Q: The site's most distinctive residue is a glutamate between two nearby histidines, the classic zinc-binding motif of metallopeptidases. The target is a peptidase M10 domain-containing protein from a Candidatus Helarchaeota archaeon, and the binder is a 68-residue minibinder.

Target: MSMEKFAPDLYNMSEWALLRLFRVVTGLKLVYNPDLKRISLITLDDVEDAIIETISDLVSAEFEIQIEPVGKPIEYRNSTRGHFLNTSRLTSKLKKILPSDKETALMVVTNYWLSPTPFLLSRILHTIFPILGITYLLDGICYVTTLDGRLTKELIQFAAIHEVGHLLGLHGYPLTWLRKKKNREKEK

Starting binder: PSVAQIIIFTIKEFFGKELKKFKRVMREAVLKNLDPDETLELAKENGFSKEQQMAFLFIYDLLKAHAG

Here is the predicted structure of the unmutated complex.
């Protein structure tokens, strides 16, 4: 899938509907982390080093956030089935070992297909639309996938910025963020 | 259909006759930040059927995820 065939405005409208539905169903307001300064990066599997470097460079440049790789491998295979990673299950494990630090979030980069639900139902969900990334805002954890090499580098980059944007409360990113950056530059 | 539409449909199909109870239990699950097994147990403890327990977890997982 290429950037030219991706419809980011429609994609962002769907995300706003999810945020509203969360408030309606739970009565709770999501709390964003505008003070995020550091992302600990986990690579579960054999994601190309070039992709990891590209994500790291782009995220740090766009948000002035420090990217730090995790030095120890994380056991994840009990959260996988075939090509799918159960992100809800893995997040439940990761949030138990994350430091209690409001300035740090976690980003998982993987070739696995992302599944926020039990794997059978996730196959149905992926036939409707591909999942490029997921942000668990309440846990400070996000995911970016290559869809086992099916995504272009541009879409992976978009997904990475987009998911970090969710952590910061910048829904509609990068379109909204890009407009604000251009406006600030014009005012100089 | 959007993910939000899938969630709304699932709520109506499995919890339409007891929506107030569903919202109360879902709020509790989110406030406690439950894992999947704890979420299923909460739904069971509140008298939801096995089909409703699976639907409850499905909705919980999608509501907590900002799928991109």
């Amino acid at each position: 899938m290429s950037m030219e065939k991706f419809a980011p405005d429609l994609y962002n409208m769907s995300e706003w509907a999810l945020l509203r539905l969360f408030r309606v169903v739970t009565g709770l307001k999501l709390v964003y982390n505008p003070d995020l300064k550091r992302i600990s990066l986990i690579t579960l599997d054999d994601v190309e080093d070039a992709i990891i470097e590209t994500i790291s460079d782009l995220v740090s440049a766009e948000f002035e956030i420090q990217i730090e790789p995790v030095g120890k491998p994380i056991e994840y295979r009990n959260s996988t089935r075939g090509h799918f990673l159960n992100t809800s299950r893995l997040t439940s494990k990761l949030k138990k070992i994350l430091p209690s630090d409001k300035e740090t979030a976690l980003m998982v980069v993987t070739n696995y297909w992302l599944s926020p639900t039990p794997f059978l139902l996730s196959r149905i969900l992926h036939t409707i639309f591909p999942i490029l990334g997921i942000t668990y805002l309440l846990d400070g954890i996000c995911y970016v996938t290559t869809l086992d090499g099916r995504l272009t580098k541009e879409l992976i980059q978009f997904a990475a910025i987009h998911e970090v944007g969710h952590l910061l409360g910048l829904h509609g990113y990068p379109l909204t963020w890009l407009r604000k950056k251009k406006n600030r530059e014009k005012e100089k | 259909p959007s993910v939000a539409q899938i969630i709304i449909f699932t709520i109506k199909e499995f919890f339409g006759k007891e929506l107030k109870k569903f919202k109360r239990v879902m709020r509790e699950a989110v406030l406690k930040n439950l894992d999947p097994d704890e979420t299923l147990e909460l739904a069971k403890e509140n008298g939801f059927s096995k089909e409703q327990q699976m639907a409850f977890l499905f909705i919980y997982d999608l509501l907590k995820a900002h799928a991109g």

What do the outcomes rest on?

A: Every structure and outcome here is computed, not measured. Each trial is compared with the template, the best design so far.

Q: Trial 1 changes D to L at position 61 and H to Q at position 66. What happens?

A: Little change is expected, so the template stays. In the binder's fourth helix, L61 keeps touching target T117 but gives up P116 and a hydrogen bond to S88. In the terminal strand, Q66 retains only the backbone pairing with target T135.

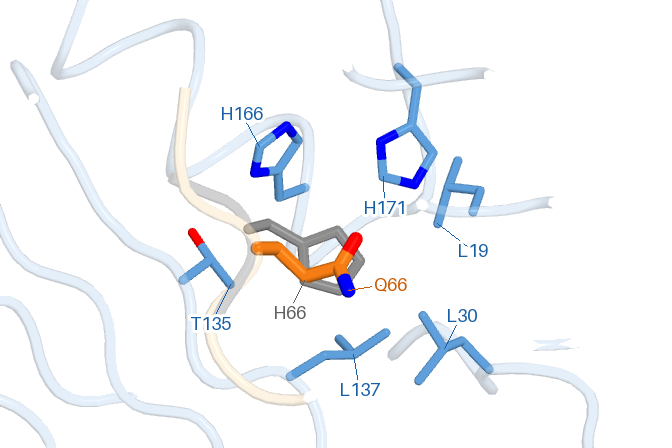
H to Q at position 66 near target T135 and H166, with the old side chain gray, the new one orange and target residues blue. Only one of the repeated predictions is pictured each time, with dashes for its possible hydrogen bonds; the text counts only contacts that most of the models share.

Q: Trial 2 has A to V at position 4 and F to L at position 58.

A: The pair is expected to be neutral and is dropped. V4, in the first helix, still meets target A17 and L18, while L58, in the fourth, still meets T117 and L121. Both spots seem to tolerate modest changes in hydrophobic size.

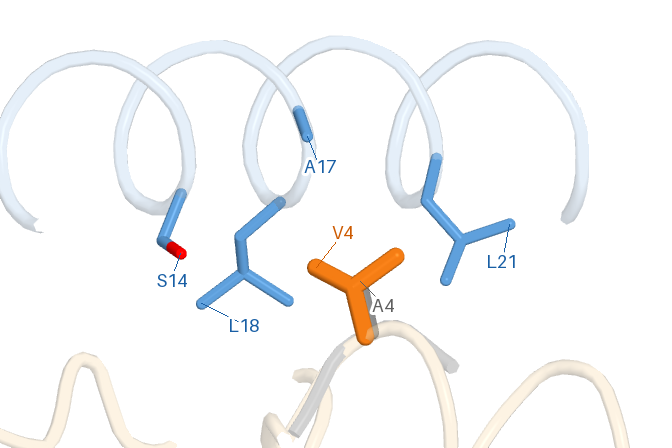
A to V at position 4, beside target A17, L18 and L21.

Q: Trial 3 combines V to M at position 3, I to V at 7, N to W at 33 and H to Q at 66.

A: These are expected to hurt badly. M3 and Q66 touch more of the target, and V7 keeps target L21. However, W33, in a loop, loses a backbone hydrogen bond to target K95, and binder K64 loses its salt bridge with target D139. The bulky ring may disturb this polar patch.

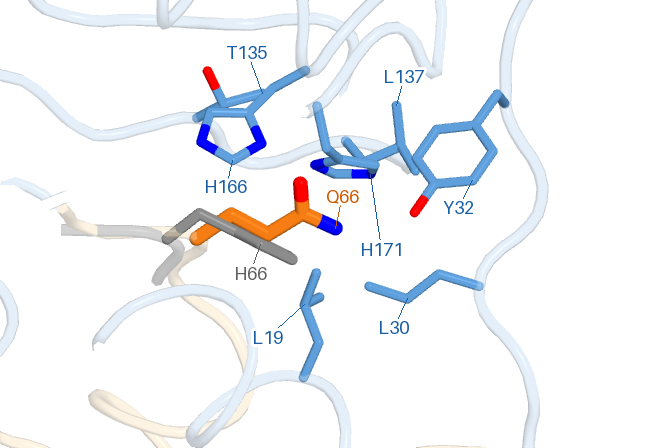
H to Q at position 66, among target L19, L30, T135 and H166.

Q: What about trial 4, with I to L at position 6, F to K at 58 and D to Y at 61?

A: It is expected to hurt. L6 remains peripheral. K58 brings a charge to the phenylalanine's place beside target T117 and L121, and Y61 touches target S88 without the aspartate's hydrogen bond. Either could be costly.

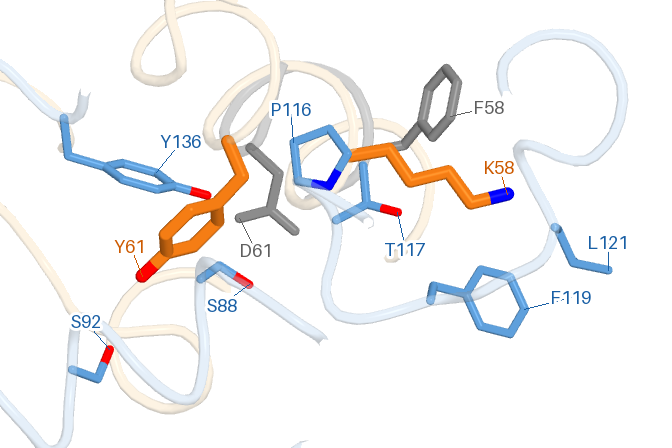
D to Y at position 61 and F to K at 58, near target S88, T117 and L121.

Q: Trial 5 changes A to I at position 67 and G to S at 68.

A: This is expected to help, and it becomes the template. At the strand's end, A67 only grazes the target, whereas I67 rests against P116 and I131. S68 extends the backbone pairing from target G133 to L132 and hydrogen-bonds to Y11 and the motif's H162 and E163. A small hydroxyl plausibly suits that polar site, though the two substitutions share the credit.

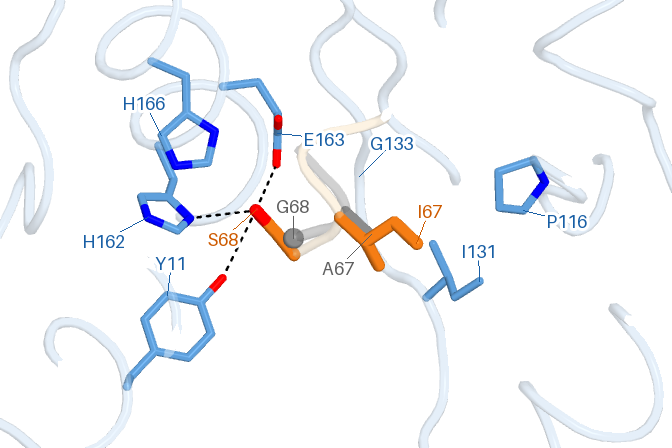
G to S at position 68 and A to I at 67, with target P116, I131, H162 and E163.

Q: Trial 6 has M to Q at position 26 and V to I at 30.

A: A large loss is expected, with no reliable binding arrangement predicted. In the template's second helix, M26 covers target V25, and V30 sits against F22 and L28. Added polarity or bulk may spoil this hydrophobic fit.

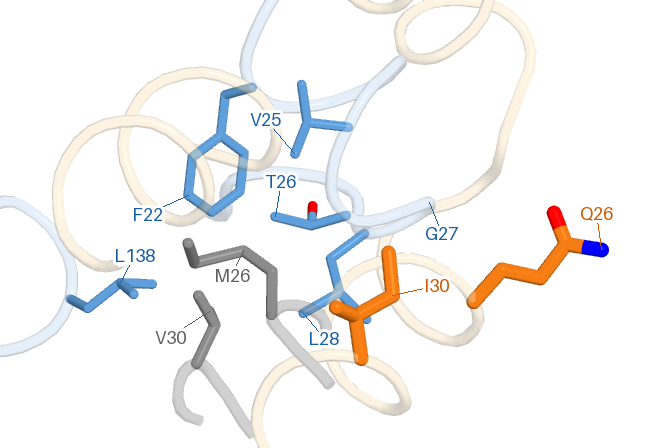
V to I at position 30 and M to Q at 26, laid onto the earlier design's pose near target F22, V25 and L28.

Q: Trial 7 changes V to I at position 3, I to K at 8 and L to E at 31.

A: They are expected to make little difference and are not kept. I3 holds target L18 but loses F129. K8 and E31 still touch target L21 and L28 respectively, perhaps through their carbon stems, leaving the charges exposed.

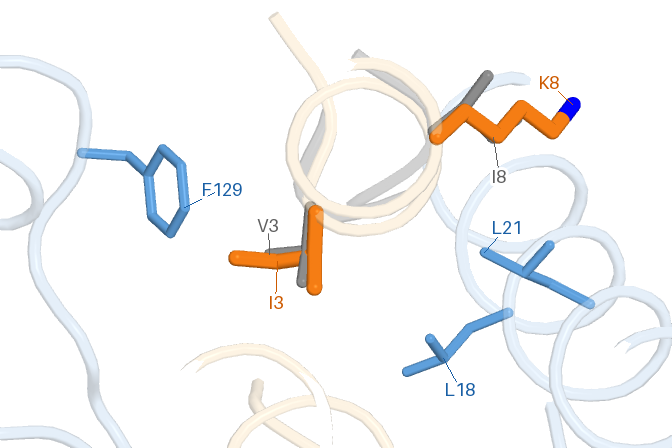
V to I at position 3 and I to K at 8, near target L18, L21 and F129.

Q: And trial 8, R to L at position 27 with N to H at 33?

A: That is expected to hurt severely, and the binder's placement becomes uncertain. In the template, second-helix R27 hydrogen-bonds to the backbone of target T26 and G27, and N33 bonds to K95 and D139. Leucine's side chain cannot make such bonds, and histidine may not match asparagine's geometry.

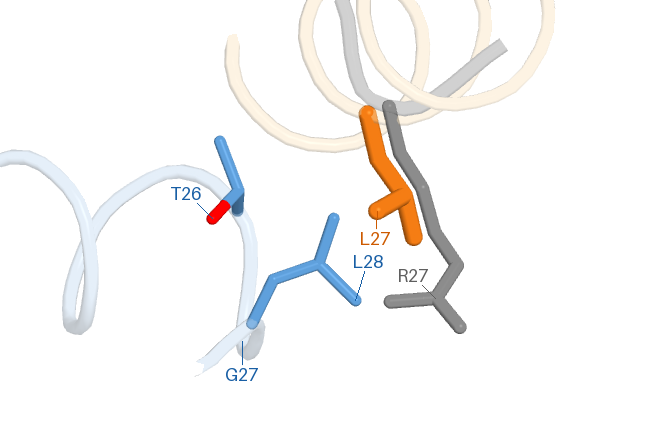
R to L at position 27, beside target T26, G27 and L28.

Q: Trial 9 uses R to Y at position 27 and F to Q at 58.

A: The combination is expected to hurt. Y27 lies against target T26 and L28 but lacks the arginine's hydrogen bonds. Polar Q58 keeps target L121 and loses T117. Either loss could account for it.

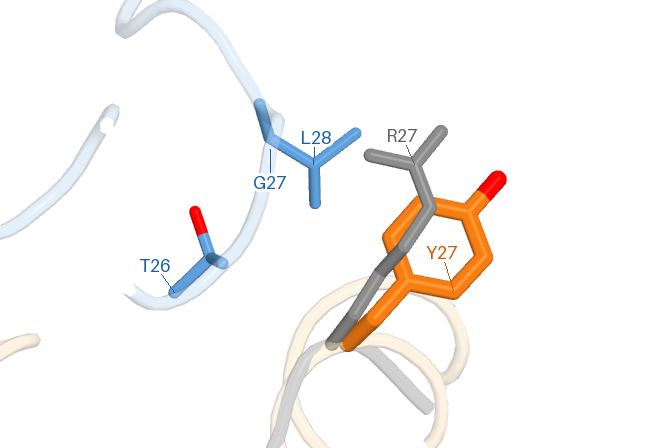
R to Y at position 27, beside target T26, G27 and L28.

Q: Trial 10 changes V to A at position 3, M to Q at 54 and F to Y at 58.

A: These are expected to hurt. A3 seems too short to reach target L18 and F129. In the fourth helix, Q54 and Y58 now touch target F119, but Y58 leaves L121. Binder D37 also loses a salt bridge with target R89.

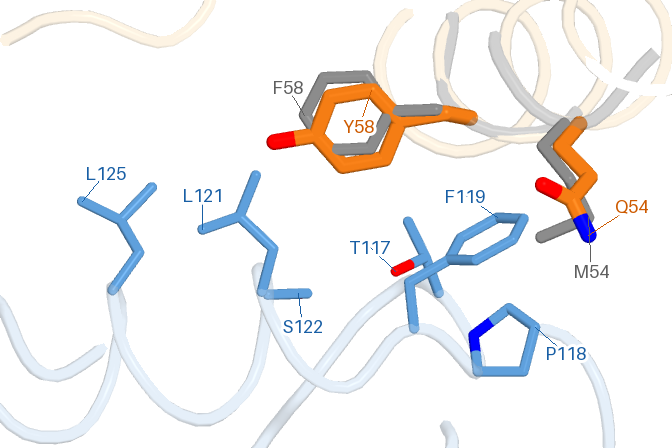
F to Y at position 58 and M to Q at 54, near target T117, F119 and L121.

Q: Trial 11 has K to M at position 23 and A to H at 65.

A: It is expected to hurt greatly. Second-helix M23 keeps target V25. H65, just before the strand, adds target T135 to Y136, while binder L62 loses target T117 and the D37 salt bridge disappears. The larger ring may shift the binder, but that is only an inference.

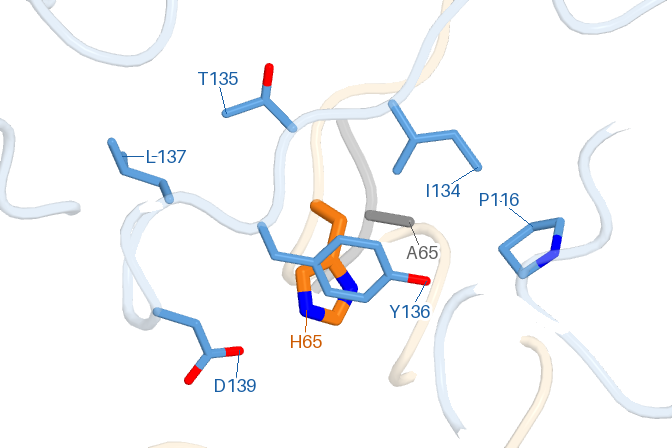
A to H at position 65, beside target T135 and Y136.

Q: Trial 12 combines L to E at position 31, D to F at 35 and H to Q at 66.

A: The set is expected to help and becomes the template. In a binder loop, F35 trades a salt bridge with target K96 for contact with S92, K95 and K96, whose lysine stems can cushion a ring. Q66 keeps its pairing with target T135 and reaches L30 and H166. E31 still touches target L28.

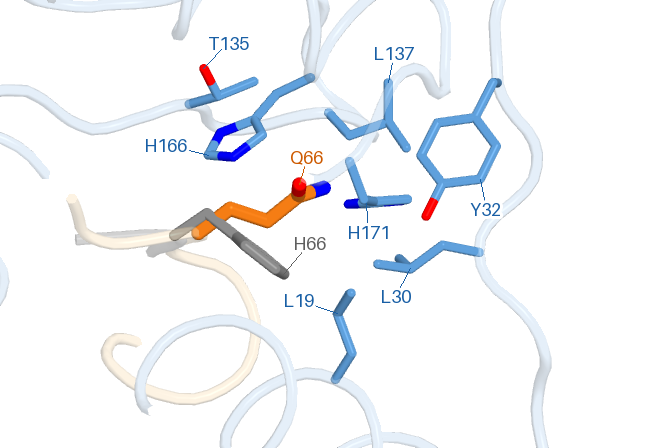
H to Q at position 66, among target L30, T135, H166 and H171.

Q: Trial 13 changes I to A at position 6, F to W at 58, K to Q at 64 and Q to D at 66.

A: Together they are expected to hurt heavily, leaving no dependable predicted complex. Position 6 has no steady contact to lose. Q64 cannot form the lysine's salt bridge with target D139, W58 may crowd L121, and D66 may be too short to reach L30 and H166. The causes cannot be separated.

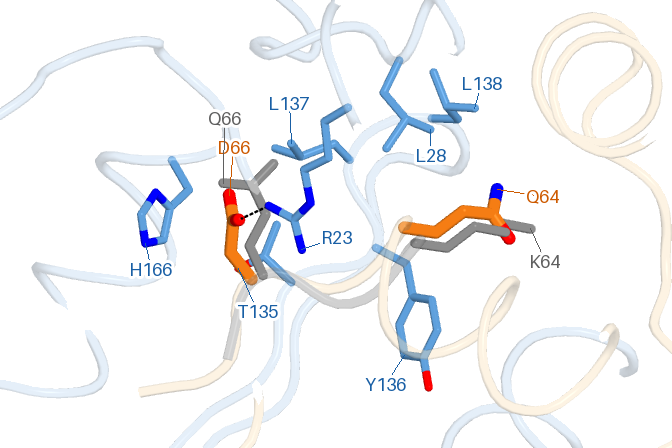
Q to D at position 66 and K to Q at 64, near target T135, Y136 and H166.

Q: Trial 14 has F to D at position 35 and Q to H at 66.

A: This reversal is expected to hurt. D35 regains the salt bridge with target K96 but loses the ring's broader contact, and H66 misses target H166. Since E31 remains, the comparison supports F35 and Q66 as a pair.

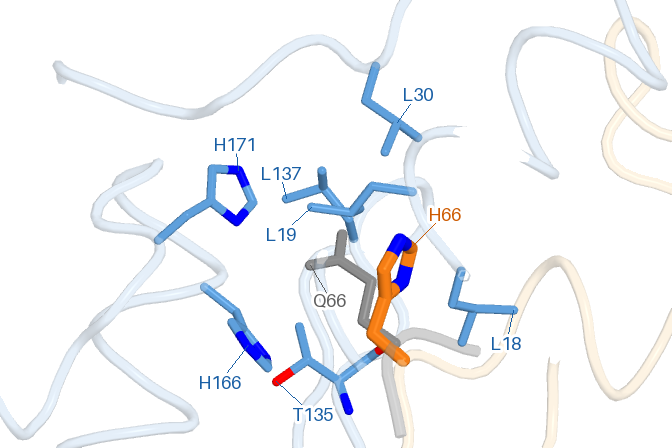
Q to H at position 66, near target L30, T135 and H166.

Q: Trial 15 changes K to T at position 23, L to E at 63 and S to R at 68.

A: They are expected to hurt sharply, and no binding position is predicted with confidence. The template's L63, in the fourth helix, nestles against target L21, F22 and V25, an unlikely home for a charge. Arginine may also overfill the serine's site, and T23 may fall short of target V25.

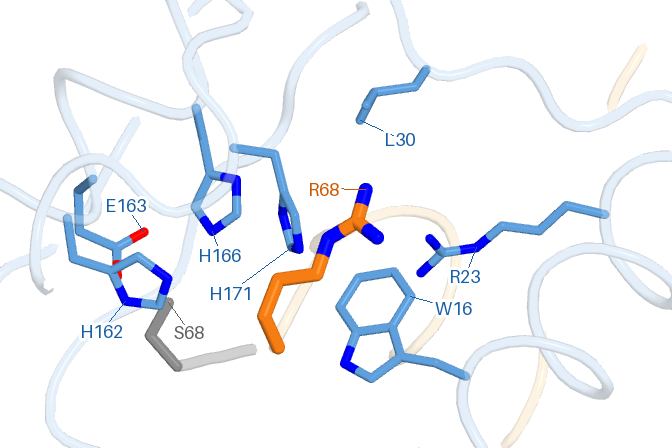
S to R at position 68, near target H162, E163 and H166.

Q: What of trial 16, D to N at position 61 and I to P at 67?

A: A steep decline is expected. N61 still touches target S88. P67 keeps target I131 and gains L18, but loses P116 and I134. Proline restricts the backbone and lacks an amide hydrogen, so it may distort the strand.

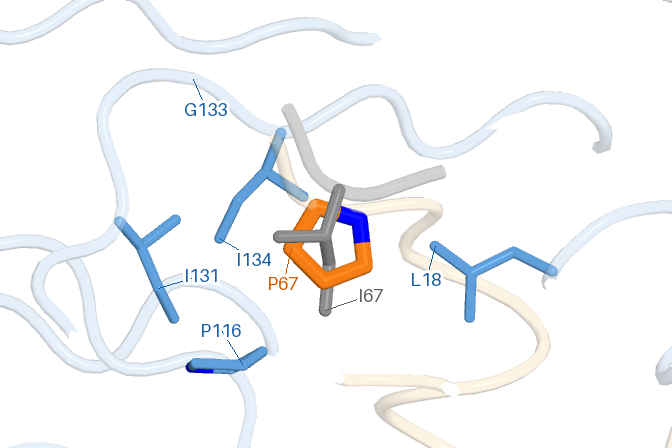
I to P at position 67, among target L18, P116, I131 and I134.

Q: Trial 17 has M to V at position 26, L to R at 57, A to L at 65 and S to D at 68.

A: It is expected to hurt badly, with no trustworthy placement. D68 would bring negative charge toward target E15 and E163, both partners of the template's serine. L65 may crowd target Y136, and V26 may cover V25 less well. Position 57 has no steady contact in the template.

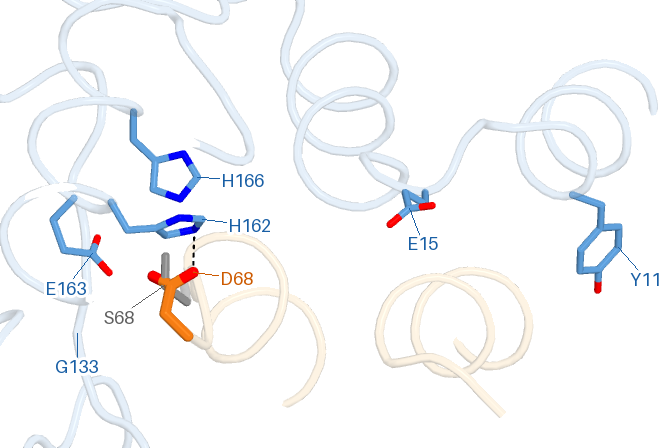
S to D at position 68, near target E15, H162 and E163.

Q: Trial 18 changes P to M at position 1, V to I at 3, I to K at 8 and T to A at 39.

A: These are expected to help and are kept. I3 adds target L125 to L18, K8 stays on L21, and binder D61 regains its hydrogen bond to target S88. M1 and A39 make no steady contact, and I3 and K8 also appear in neutral trial 7, so the contacts do not fully explain the gain.

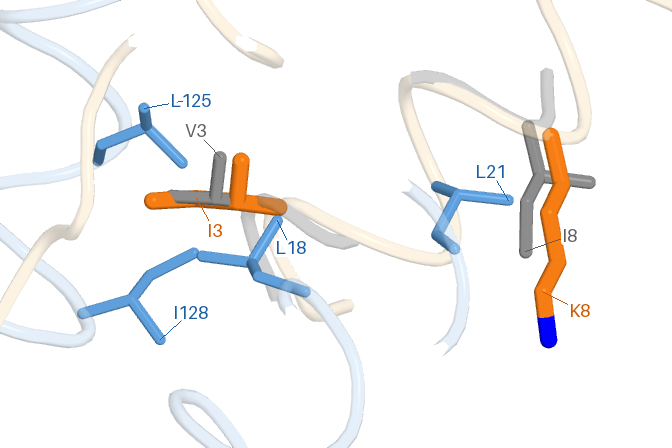
V to I at position 3 and I to K at 8, near target L18, L21 and L125.

Q: Which design is best overall?

A: The one from trial 18, which also carries the substitutions of trials 5 and 12. It is predicted to be far better than the start, with a confidently modelled interface.

Final binder: MSIAQIIKFTIKEFFGKELKKFKRVMREAVEKNLFPDEALELAKENGFSKEQQMAFLFIYDLLKAQIS

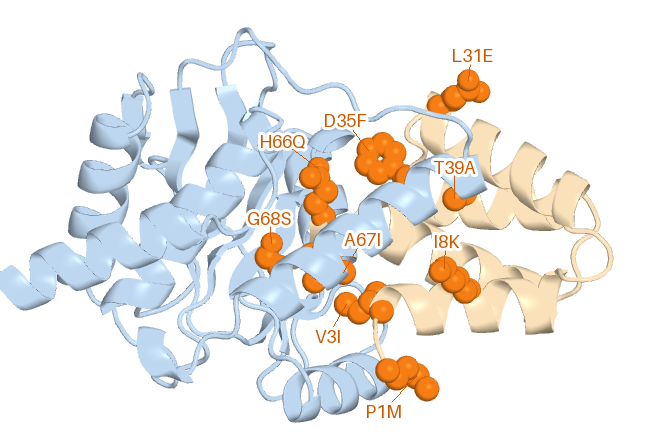
The whole final complex, with the target pale blue, the binder pale orange and side chains that differ from the start as orange spheres.

Q: What does this target want from a binder?

A: The predictions favor hydrophobic binder residues at positions 3, 7, 26, 30 and 63, covering the target helix from L18 to V25, and F or L at 58 against L121. They favor a terminal strand paired with the target's backbone: Q66 toward target H166, hydrophobic I67 against P116 and I131, and small, polar S68 at H162 and E163. Binder F35 suits the target's lysine stems, R27 bonds to the backbone at T26, and N33 and K64 engage D139.

Binder positions 8 and 31 appear to tolerate charge. The predictions argue against charge at 63 or 68, polar or larger residues at 58, bulk at 33 or 65, proline at 67 and losing R27. All these substitutions come in combinations, so each individual preference remains an inference.